Researcher: The target is a Stage 0 sporulation protein A homolog from Anaerocolumna, possibly just one domain of it: MYKVLVVDDEPIAVESVVYMIKKNFESIDIVGTSRSGKDAIEKAHNLHPDIIIMDINMPGMNGLDAMKEIRLHIPNVSFIVISAYDYFAEAEVMGIEEYILKPVKEVKFIETLNRALSKIILAPMLFGHKS

The starting binder is a nanobody, numbered sequentially along its chain: QVQLVESGGGLVQAGGSLRLSCAASGSISGKLDMGWYRQAPGKQRDFLAVILYEGSADYADSVKGRFTISRDNAKNTAYLQMNSLKVEDTAVYYCAAVDVRRGSHPYWGQGTQVTVSS

Folding the sequences together gives this model.
């Protein structure tokens, strides 16, 4: 099963993402949830997720800074960014290929997560995943 | 259970072209994403191309511009069009497929030999 960590400072947003994953994917283990960038870094180190679904706009440490820190220690992790705001340029510089503007539509979320999983499974060397 | 069968391999002169097919059959209950790979003697298996069910594709840098992946979803079949073949393209070519919503491990074909002569 693929390990997923869900990060958003809003509990309803976390619940919505968790619901969409459980409804549509039998192949995923949601290994944790987090409501802050600092907690996300700690959980990524402890839980070794394959994918992190990351909100950018969080109090304290924003998601961009959290992703930079996580990548220093887990360079192979894949990110899916979900944000109310346009950080596409910043995400592109970081090599983030999966970005969703809020509001999150279920069809778009499923397609995005499907693409991320398929790249990990079928194209690991292309996306920094070493098997 | 899904089975993959590759076909279209063979002997071709350098500069030539081949089109490989990978037909999926069996209990296909979802959308398959598919990929092509190769393994030359004494080397590890290399990624070549991936195509998602919706048709978006990505390629390894080593084959970009020469190889094109495509698919026919009505036939559950992926294709690899290989142009401007070089002797170094000689390998066994493998297909893989996965329904990522239901499984975490791809299905693999048996492989088809491609031999490029100078």
């Amino acid at each position: 099963m693929y390990k997923v960590l869900v990060v958003d400072d809003e509990p309803i947003a976390v619940e919505s993402v968790v619901y969409m994953i459980k409804k549509n994917f039998e192949s995923i283990d949601i290994v944790g949830t987090s409501r802050s960038g600092k907690d996300a870094i700690e959980k990524a180190h402890n839980l070794h997720p394959d994918i992190i679904i990351m909100d950018i706009n969080m109090p304290g440490m924003n998601g961009l800074d959290a992703m930079k820190e996580i990548r220093l220690h887990i360079p192979n992790v894949s990110f899916i960014v979900i944000s109310a705001y346009d950080y596409f340029a910043e995400a592109e510089v970081m090599g983030i290929e999966e970005y969703i503007l809020k509001p999150v539509k279920e069809v778009k979320f499923i397609e995005t997560l499907n693409r991320a999983l398929s790249k990990i499974i079928l194209a690991p060397m292309l996306f920094g995943h070493k098997s | 259970q899904v089975q993959l069968v590759e076909s279209g391999g063979g002997l071709v002169q350098a500069g030539g072209s081949l089109r490989l097919s990978c037909a999926a059959s069996g209990s296909i209950s979802g959308k398959l994403d598919m990929g092509w790979y190769r393994q030359a003697p004494g080397k590890q298996r290399d990624f070549l191309a991936v195509i998602l069910y919706e048709g978006s594709a990505d390629y390894a840098d080593s084959v970009k511009g020469r190889f094109t992946i495509s698919r026919d979803n009505a036939k559950n079949t992926a294709y690899l069009q290989m142009n401007s073949l070089k002797v170094e393209d000689t390998a066994v070519y493998y297909c893989a497929a996965v329904d990522v919503r239901r499984g975490s491990h791809p299905y693999w074909g048996q492989g088809t030999q491609v031999t490029v002569s100078s």

Where do they meet?

Modeller: Mainly along the target's helical stretch from Asn114 to Leu126. The nanobody's Tyr37, Phe47, Val50 and Val98 gather around target Leu122, while its Asp33 hydrogen-bonds to Asn114 and Ser118. CDR3 also reaches target Tyr2 and residues 24 to 27. All the structures and outcomes here are computer predictions, not laboratory measurements.

Researcher: What does Arg101Phe/Ser104Thr in CDR3 do?

Modeller: It outperforms the starting design in silico and becomes the baseline. Arg101 hydrogen-bonds to target Asn24. Phe101 gives that up, keeps the Phe25 contact and backbone bond to Glu26, and adds Ile110 and Asn114. Thr104 rests against target Met1 and Tyr2, and binder Gly103 takes over the backbone bond to Tyr2. Extra nonpolar contact plausibly helps, though the swaps share the credit.

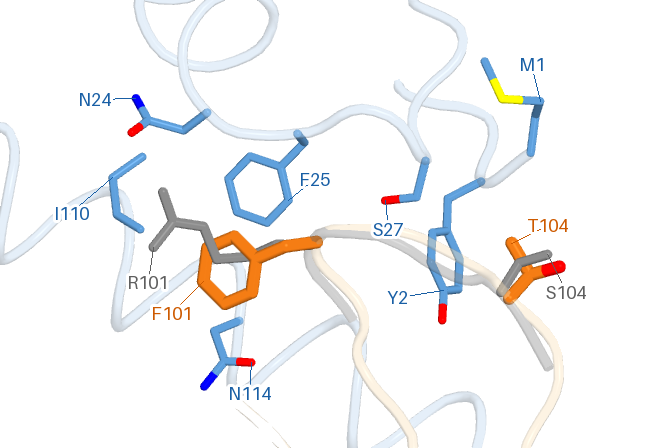
Arg101Phe/Ser104Thr near target Met1, Tyr2, Phe25 and Ile110, with old side chains gray, new ones orange and target residues blue. Throughout, dashed lines are the polar contacts of just the one model drawn; the discussion ignores those that don't recur across predictions.

Researcher: And Phe101Leu?

Modeller: That underperforms the baseline in silico. Leucine still meets target Phe25 and adds backbone bonding to Ser27, but loses Ile110 and Asn114. The larger ring seems better able to span this patch.

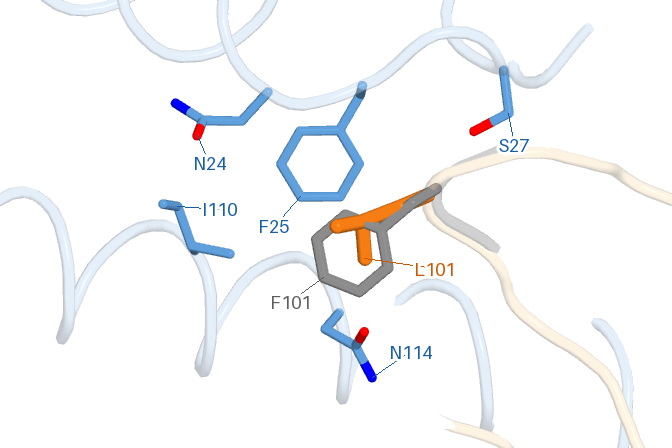
Phe101Leu with target Phe25, Ser27, Ile110 and Asn114.

Researcher: How about Val50Pro/Gly103Lys?

Modeller: It underperforms badly, with no reliable placement on the target. In the baseline, Val50 in CDR2 touches target Leu122 and Gly103 bonds to Tyr2. Proline could distort the strand, or lysine could crowd the loop, but the pair cannot be separated.

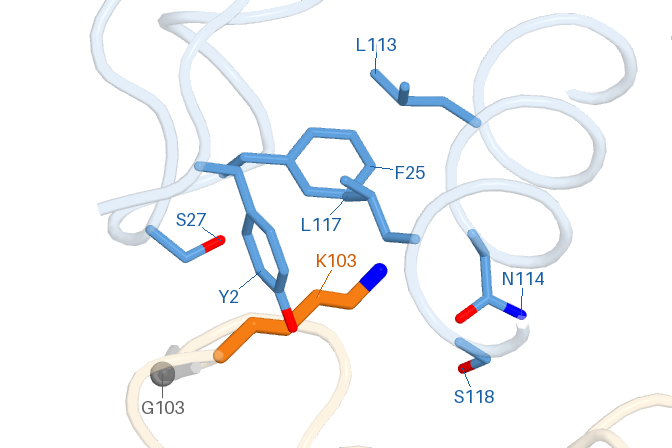
Gly103Lys overlaid on the baseline complex near target Tyr2, Ser27 and Leu117.

Researcher: What comes of Gly35Pro/Thr104Val?

Modeller: This variant falls far below the baseline. Position 35 in CDR1 only grazes target Leu122 either way, but neighbouring binder Tyr37 loses both its hydrogen bond and its packing there. Val104 keeps target Tyr2 and drops Met1. Proline may disturb the strand carrying Tyr37, though it is not tested alone.

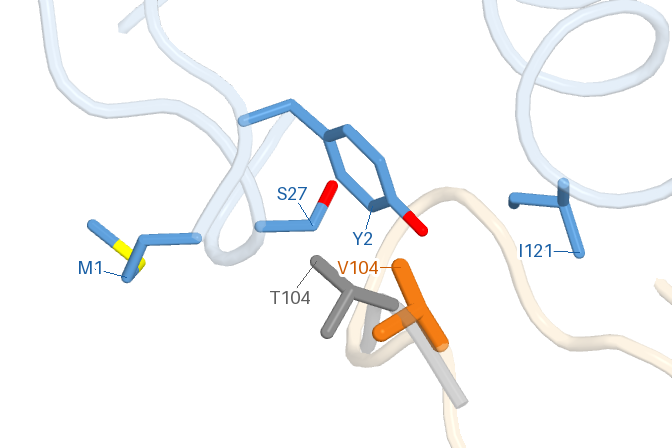
Thr104Val with target Met1 and Tyr2.

Researcher: Suppose two CDR3 residues grow slightly, with Ala96Val/Val100Ile?

Modeller: The result underperforms by a wide margin. Val96 makes fuller contact with target Leu122, but the nanobody repositions. Val100 nestles among target Tyr2, Asn114, Leu117 and Ser118, whereas Ile100 has just a backbone bond to Asn114. Binder Phe101 also lets go of Phe25 and Glu26. There may be little spare room at one or both positions.

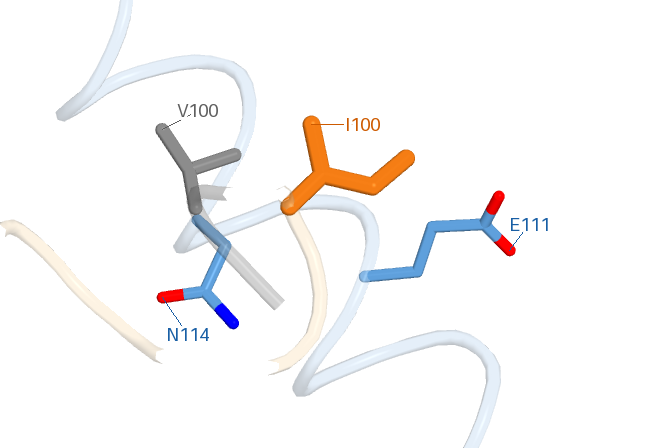
Val100Ile in superposed binders, with target Glu111 and Asn114.

Researcher: What about Gly103Ser?

Modeller: It performs about level with the baseline, which stays. The bond to target Tyr2 comes from the binder's backbone, so serine can make it too.

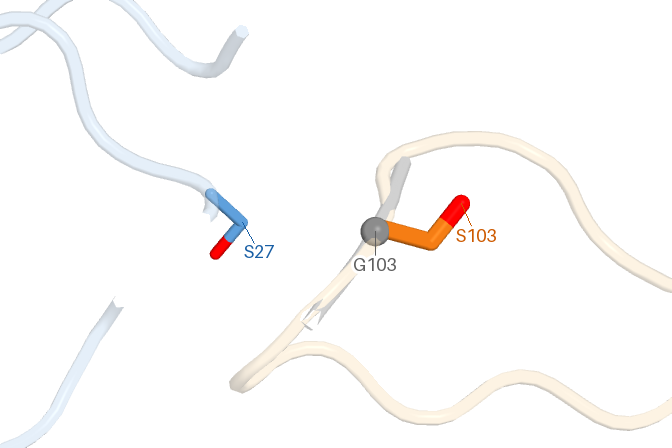
Gly103Ser beside target Ser27.

Researcher: And Ala96Tyr/Thr104Ser?

Modeller: It underperforms severely, and no dependable binding arrangement emerges. Ala96 only skims target Leu122, while Thr104 touches Met1 and Tyr2. Since the starting design docks with Ser104, the bulky tyrosine is the likelier culprit.

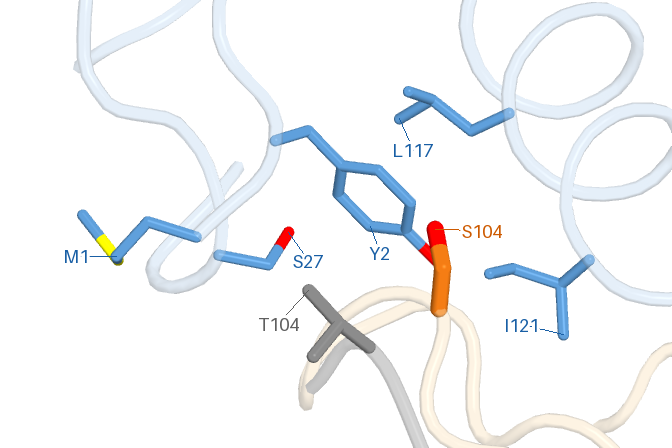
Thr104Ser overlaid on the baseline complex near target Met1 and Tyr2.

Researcher: How does Val50Asn/Asp58Ser in CDR2 fare?

Modeller: It underperforms in silico. Asn50 trades contact with target Leu122 for a hydrogen bond to Ser118. Ser58 loses the aspartate's salt bridge to Lys119 and its contact with Leu126. The nanobody settles differently, so the new bond apparently cannot replace the lost charge pairing and packing.

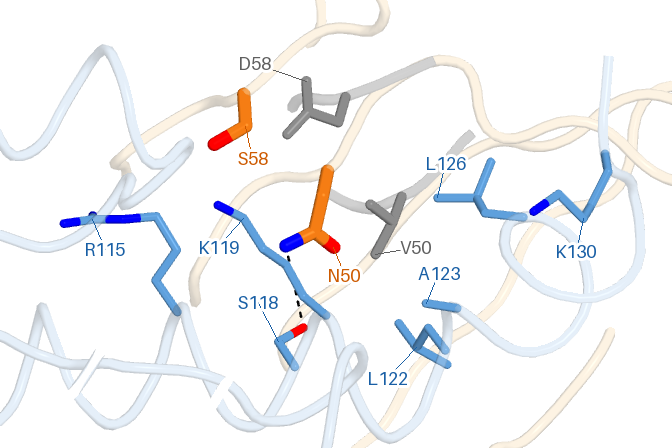
Val50Asn/Asp58Ser with target Ser118, Lys119, Leu122 and Leu126.

Researcher: What happens with Val100Thr/His105Thr?

Modeller: The baseline outperforms it. Thr100 resembles valine in shape, keeps target Leu117 and Ser118 and hydrogen-bonds to Asn114, but loses Tyr2. Binder position 105 has no consistent target contact with either residue. A hydroxyl may suit the partly greasy surroundings of position 100 poorly, although an indirect effect from 105 is possible.

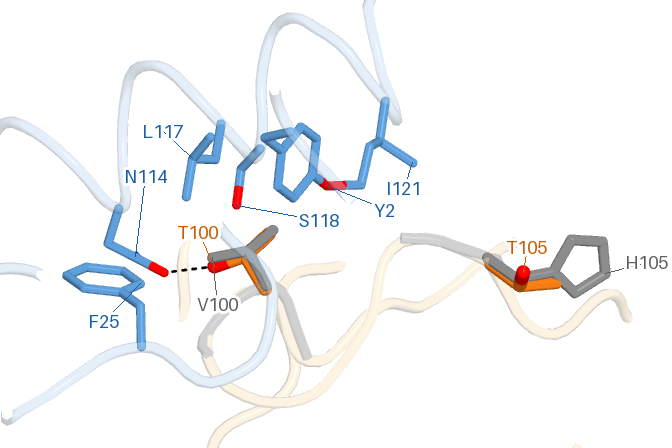
Val100Thr/His105Thr with target Tyr2, Asn114, Leu117 and Ser118.

Researcher: And Gly35Ser?

Modeller: This one underperforms. Where glycine scarcely reaches target Leu122, serine presses against it and hydrogen-bonds to its backbone. Those gains do not explain the decline, and they show that more contacts need not mean a better design.

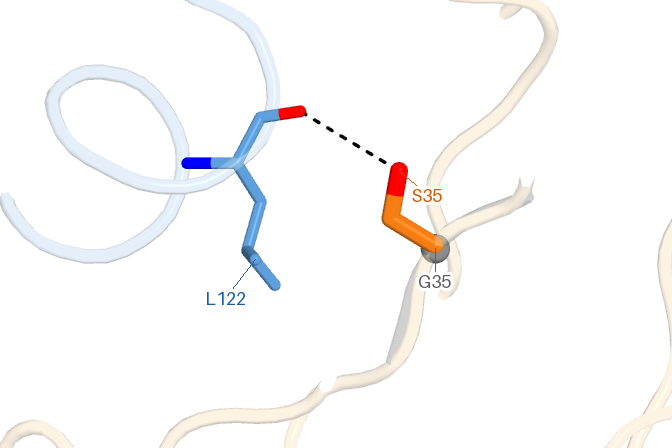
Gly35Ser beside target Leu122.

Researcher: What of Val98Asn/Val100Asp in CDR3?

Modeller: It underperforms heavily. Asn98 bonds to target Ser118 and keeps Leu122 but loses Ile121. Asp100 gives up the valine's snug seat and only brushes Asn114. Binder Arg102 gains a salt bridge to target Glu26, while Asp58 loses its own to Lys119. Polar groups, especially charged ones, are probably costly to bury against this nonpolar face.

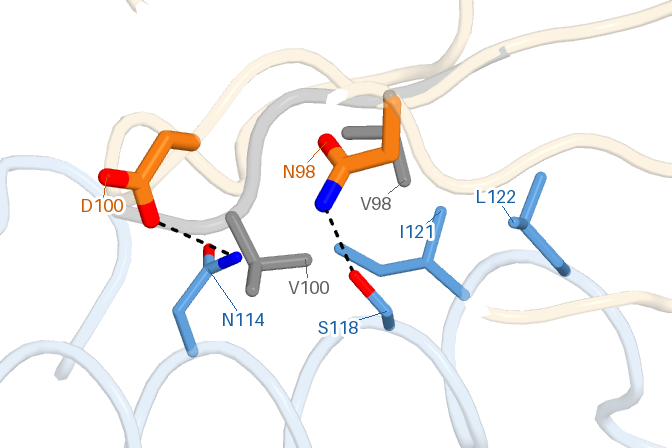
Val98Asn/Val100Asp in superposed binders, with target Asn114, Ser118, Ile121 and Leu122.

Researcher: What does Leu52Tyr in CDR2 do?

Modeller: It outperforms the baseline in silico and replaces it. Leucine touches only target Arg115, while tyrosine extends across Arg115, Ser118 and Lys119. A broad aromatic ring can lie against the long carbon chains of arginine and lysine, which probably accounts for the gain.

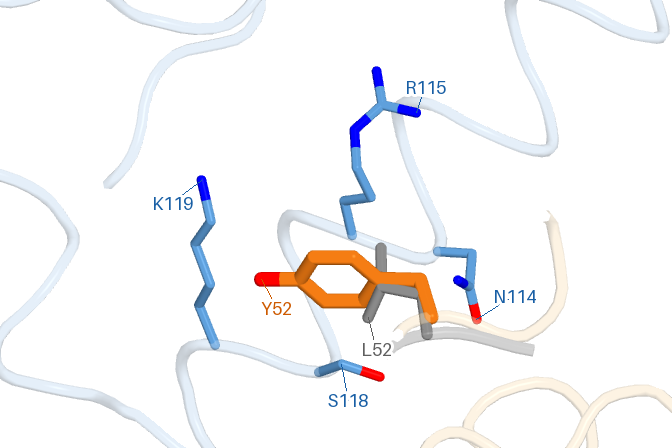
Leu52Tyr with target Arg115, Ser118 and Lys119.

Researcher: And Pro106Gly, toward the end of CDR3?

Modeller: The variant roughly matches the new baseline and is not carried forward. Proline leans on target Ile121 and glycine hardly reaches it, so that contact appears dispensable.

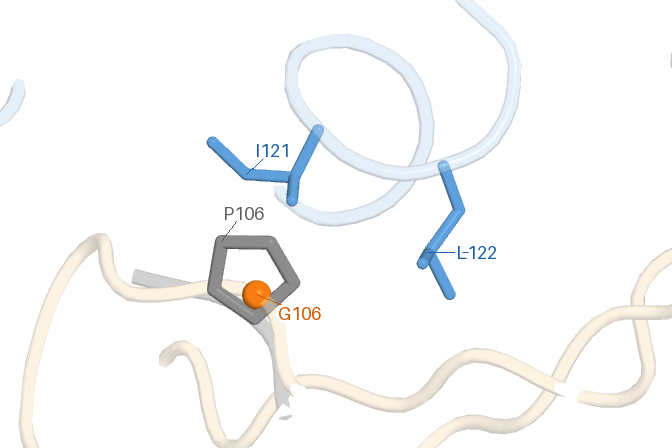
Pro106Gly with target Ile121 and Leu122.

Researcher: How about Phe101Val/Gly103Val?

Modeller: That underperforms sharply. Val101 loses the ring's contacts with target Phe25 and Ile110, leaving a backbone bond to Asn114. Val103 moves from Tyr2 to Ser27, Asn114 and Leu117. The whole nanobody shifts, and its Tyr52 leaves Arg115 and Ser118. This fits a need for the ring at 101, but a branched residue at 103 could also reshape the loop.

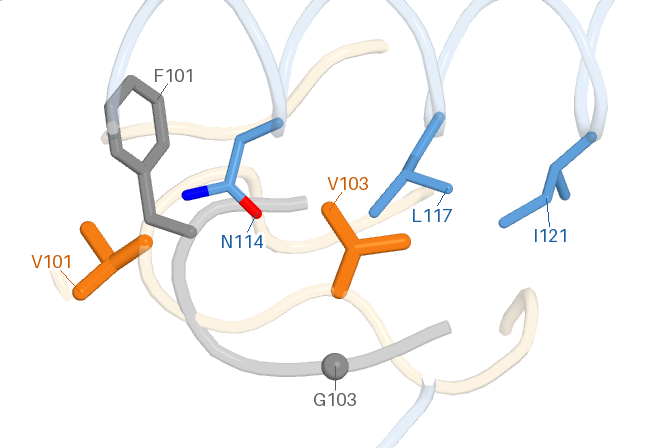
Phe101Val/Gly103Val in superposed binders, with target Asn114, Leu117 and Ile121.

Researcher: What about Asp33Ser/Val50Asn?

Modeller: It underperforms the baseline. Ser33 in CDR1 keeps the hydrogen bonds to target Asn114 and Ser118 but no longer fits closely against Ser118. Asn50 still touches Leu122, now with a polar amide. Both variants carrying Asn50 fall short, which suggests a nonpolar preference, though each includes another swap.

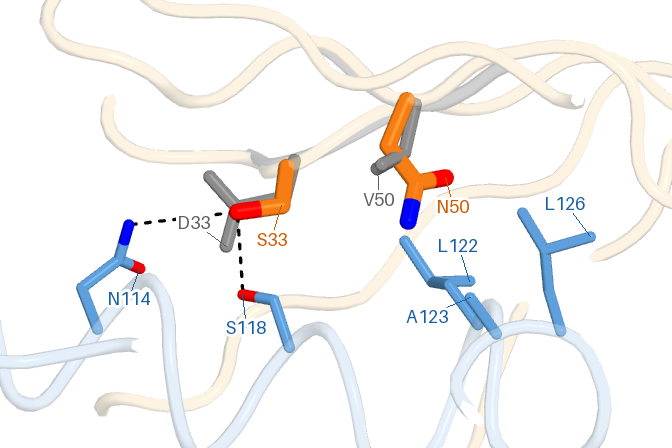
Asp33Ser/Val50Asn with target Asn114, Ser118 and Leu122.

Researcher: And Tyr52Lys?

Modeller: It underperforms drastically, and the prediction cannot settle on a complex. The swap removes the ring and puts a positive charge where target Arg115 and Lys119 would be expected to repel it.

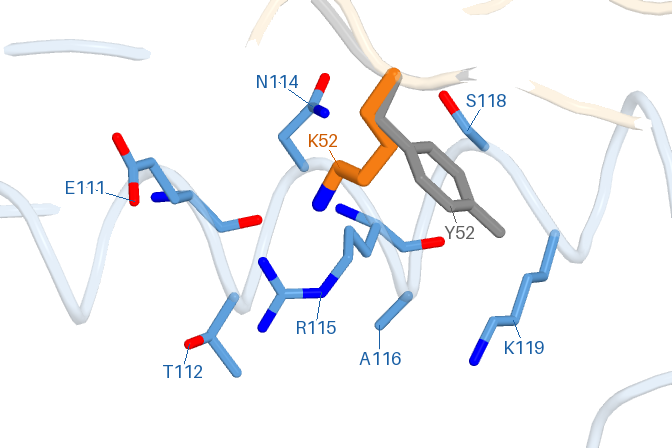
Tyr52Lys overlaid on the baseline complex near target Arg115, Ser118 and Lys119.

Researcher: What does Tyr52Glu/Ala96Trp give?

Modeller: Again the baseline far outperforms the variant, which has no trustworthy docking position. Glutamate could in principle pair with target Arg115 or Lys119, but it lacks the ring's surface. Tryptophan may also overfill the space by Leu122, so the cause is ambiguous.

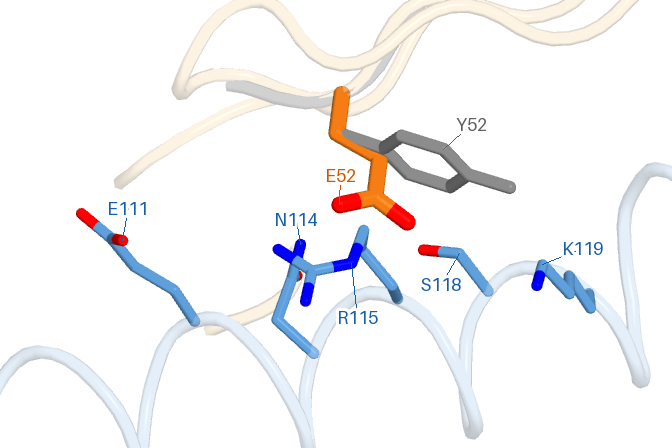
Tyr52Glu overlaid on the baseline complex near target Arg115, Ser118 and Lys119.

Researcher: And Tyr52Asp by itself?

Modeller: It underperforms by a large margin. Aspartate makes only glancing contact with target Lys119 and forms no salt bridge. The nanobody moves, and its Asp33 and Tyr53 both lose target Asn114. With either charge faring poorly at 52, broad packing seems to matter more than charge matching.

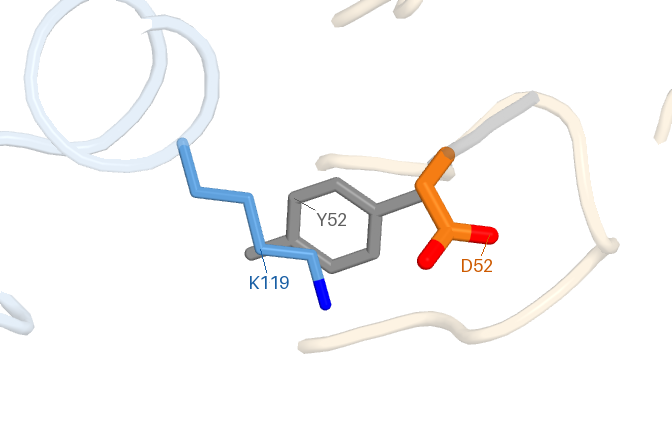
Tyr52Asp in superposed binders, with target Lys119.

Researcher: Which design is best overall?

Modeller: The one carrying Leu52Tyr/Arg101Phe/Ser104Thr, which far outperforms the starting design in silico and has a confidently predicted interface: QVQLVESGGGLVQAGGSLRLSCAASGSISGKLDMGWYRQAPGKQRDFLAVIYYEGSADYADSVKGRFTISRDNAKNTAYLQMNSLKVEDTAVYYCAAVDVFRGTHPYWGQGTQVTVSS

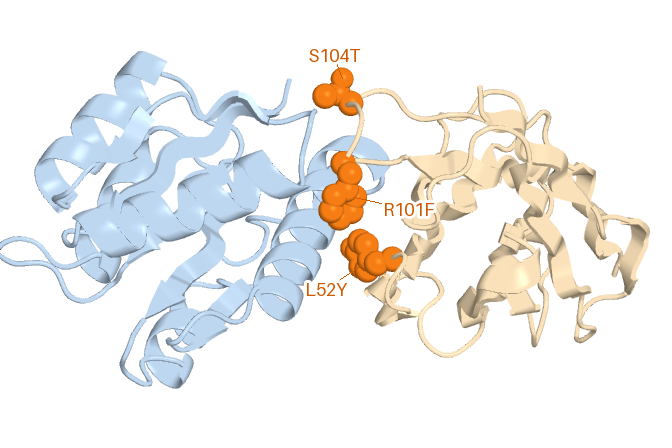
The final complex, with the target pale blue, the binder pale orange and the side chains that differ from the start as orange spheres.

Researcher: So what does this target want from a binder?

Modeller: The predictions favor aromatic rings at two binder positions: Tyr52 across target Arg115, Ser118 and Lys119, and Phe101 against Phe25, Ile110 and Asn114. These have the clearest support from single swaps.

Paired swaps suggest keeping compact, nonpolar valines at binder positions 50, 98 and 100, facing target Leu117, Ile121 and Leu122, with Tyr37 and Phe47 covering the stretch from Leu122 to Leu126. The modelled polar anchors are binder Asp33 with target Asn114 and Ser118, Glu54 with Arg115, and Asp58 with Lys119. Thr104 covers target Met1 and Tyr2, though its own contribution is unresolved. The binder tolerates serine at 103 and glycine at 106.

The predictions disfavor charge at binder position 52, smaller side chains at 101, polar replacements for the valines, and enlarging Gly35 or, less certainly, Ala96. An added hydrogen bond is a poor reason to give up a close nonpolar fit at this site.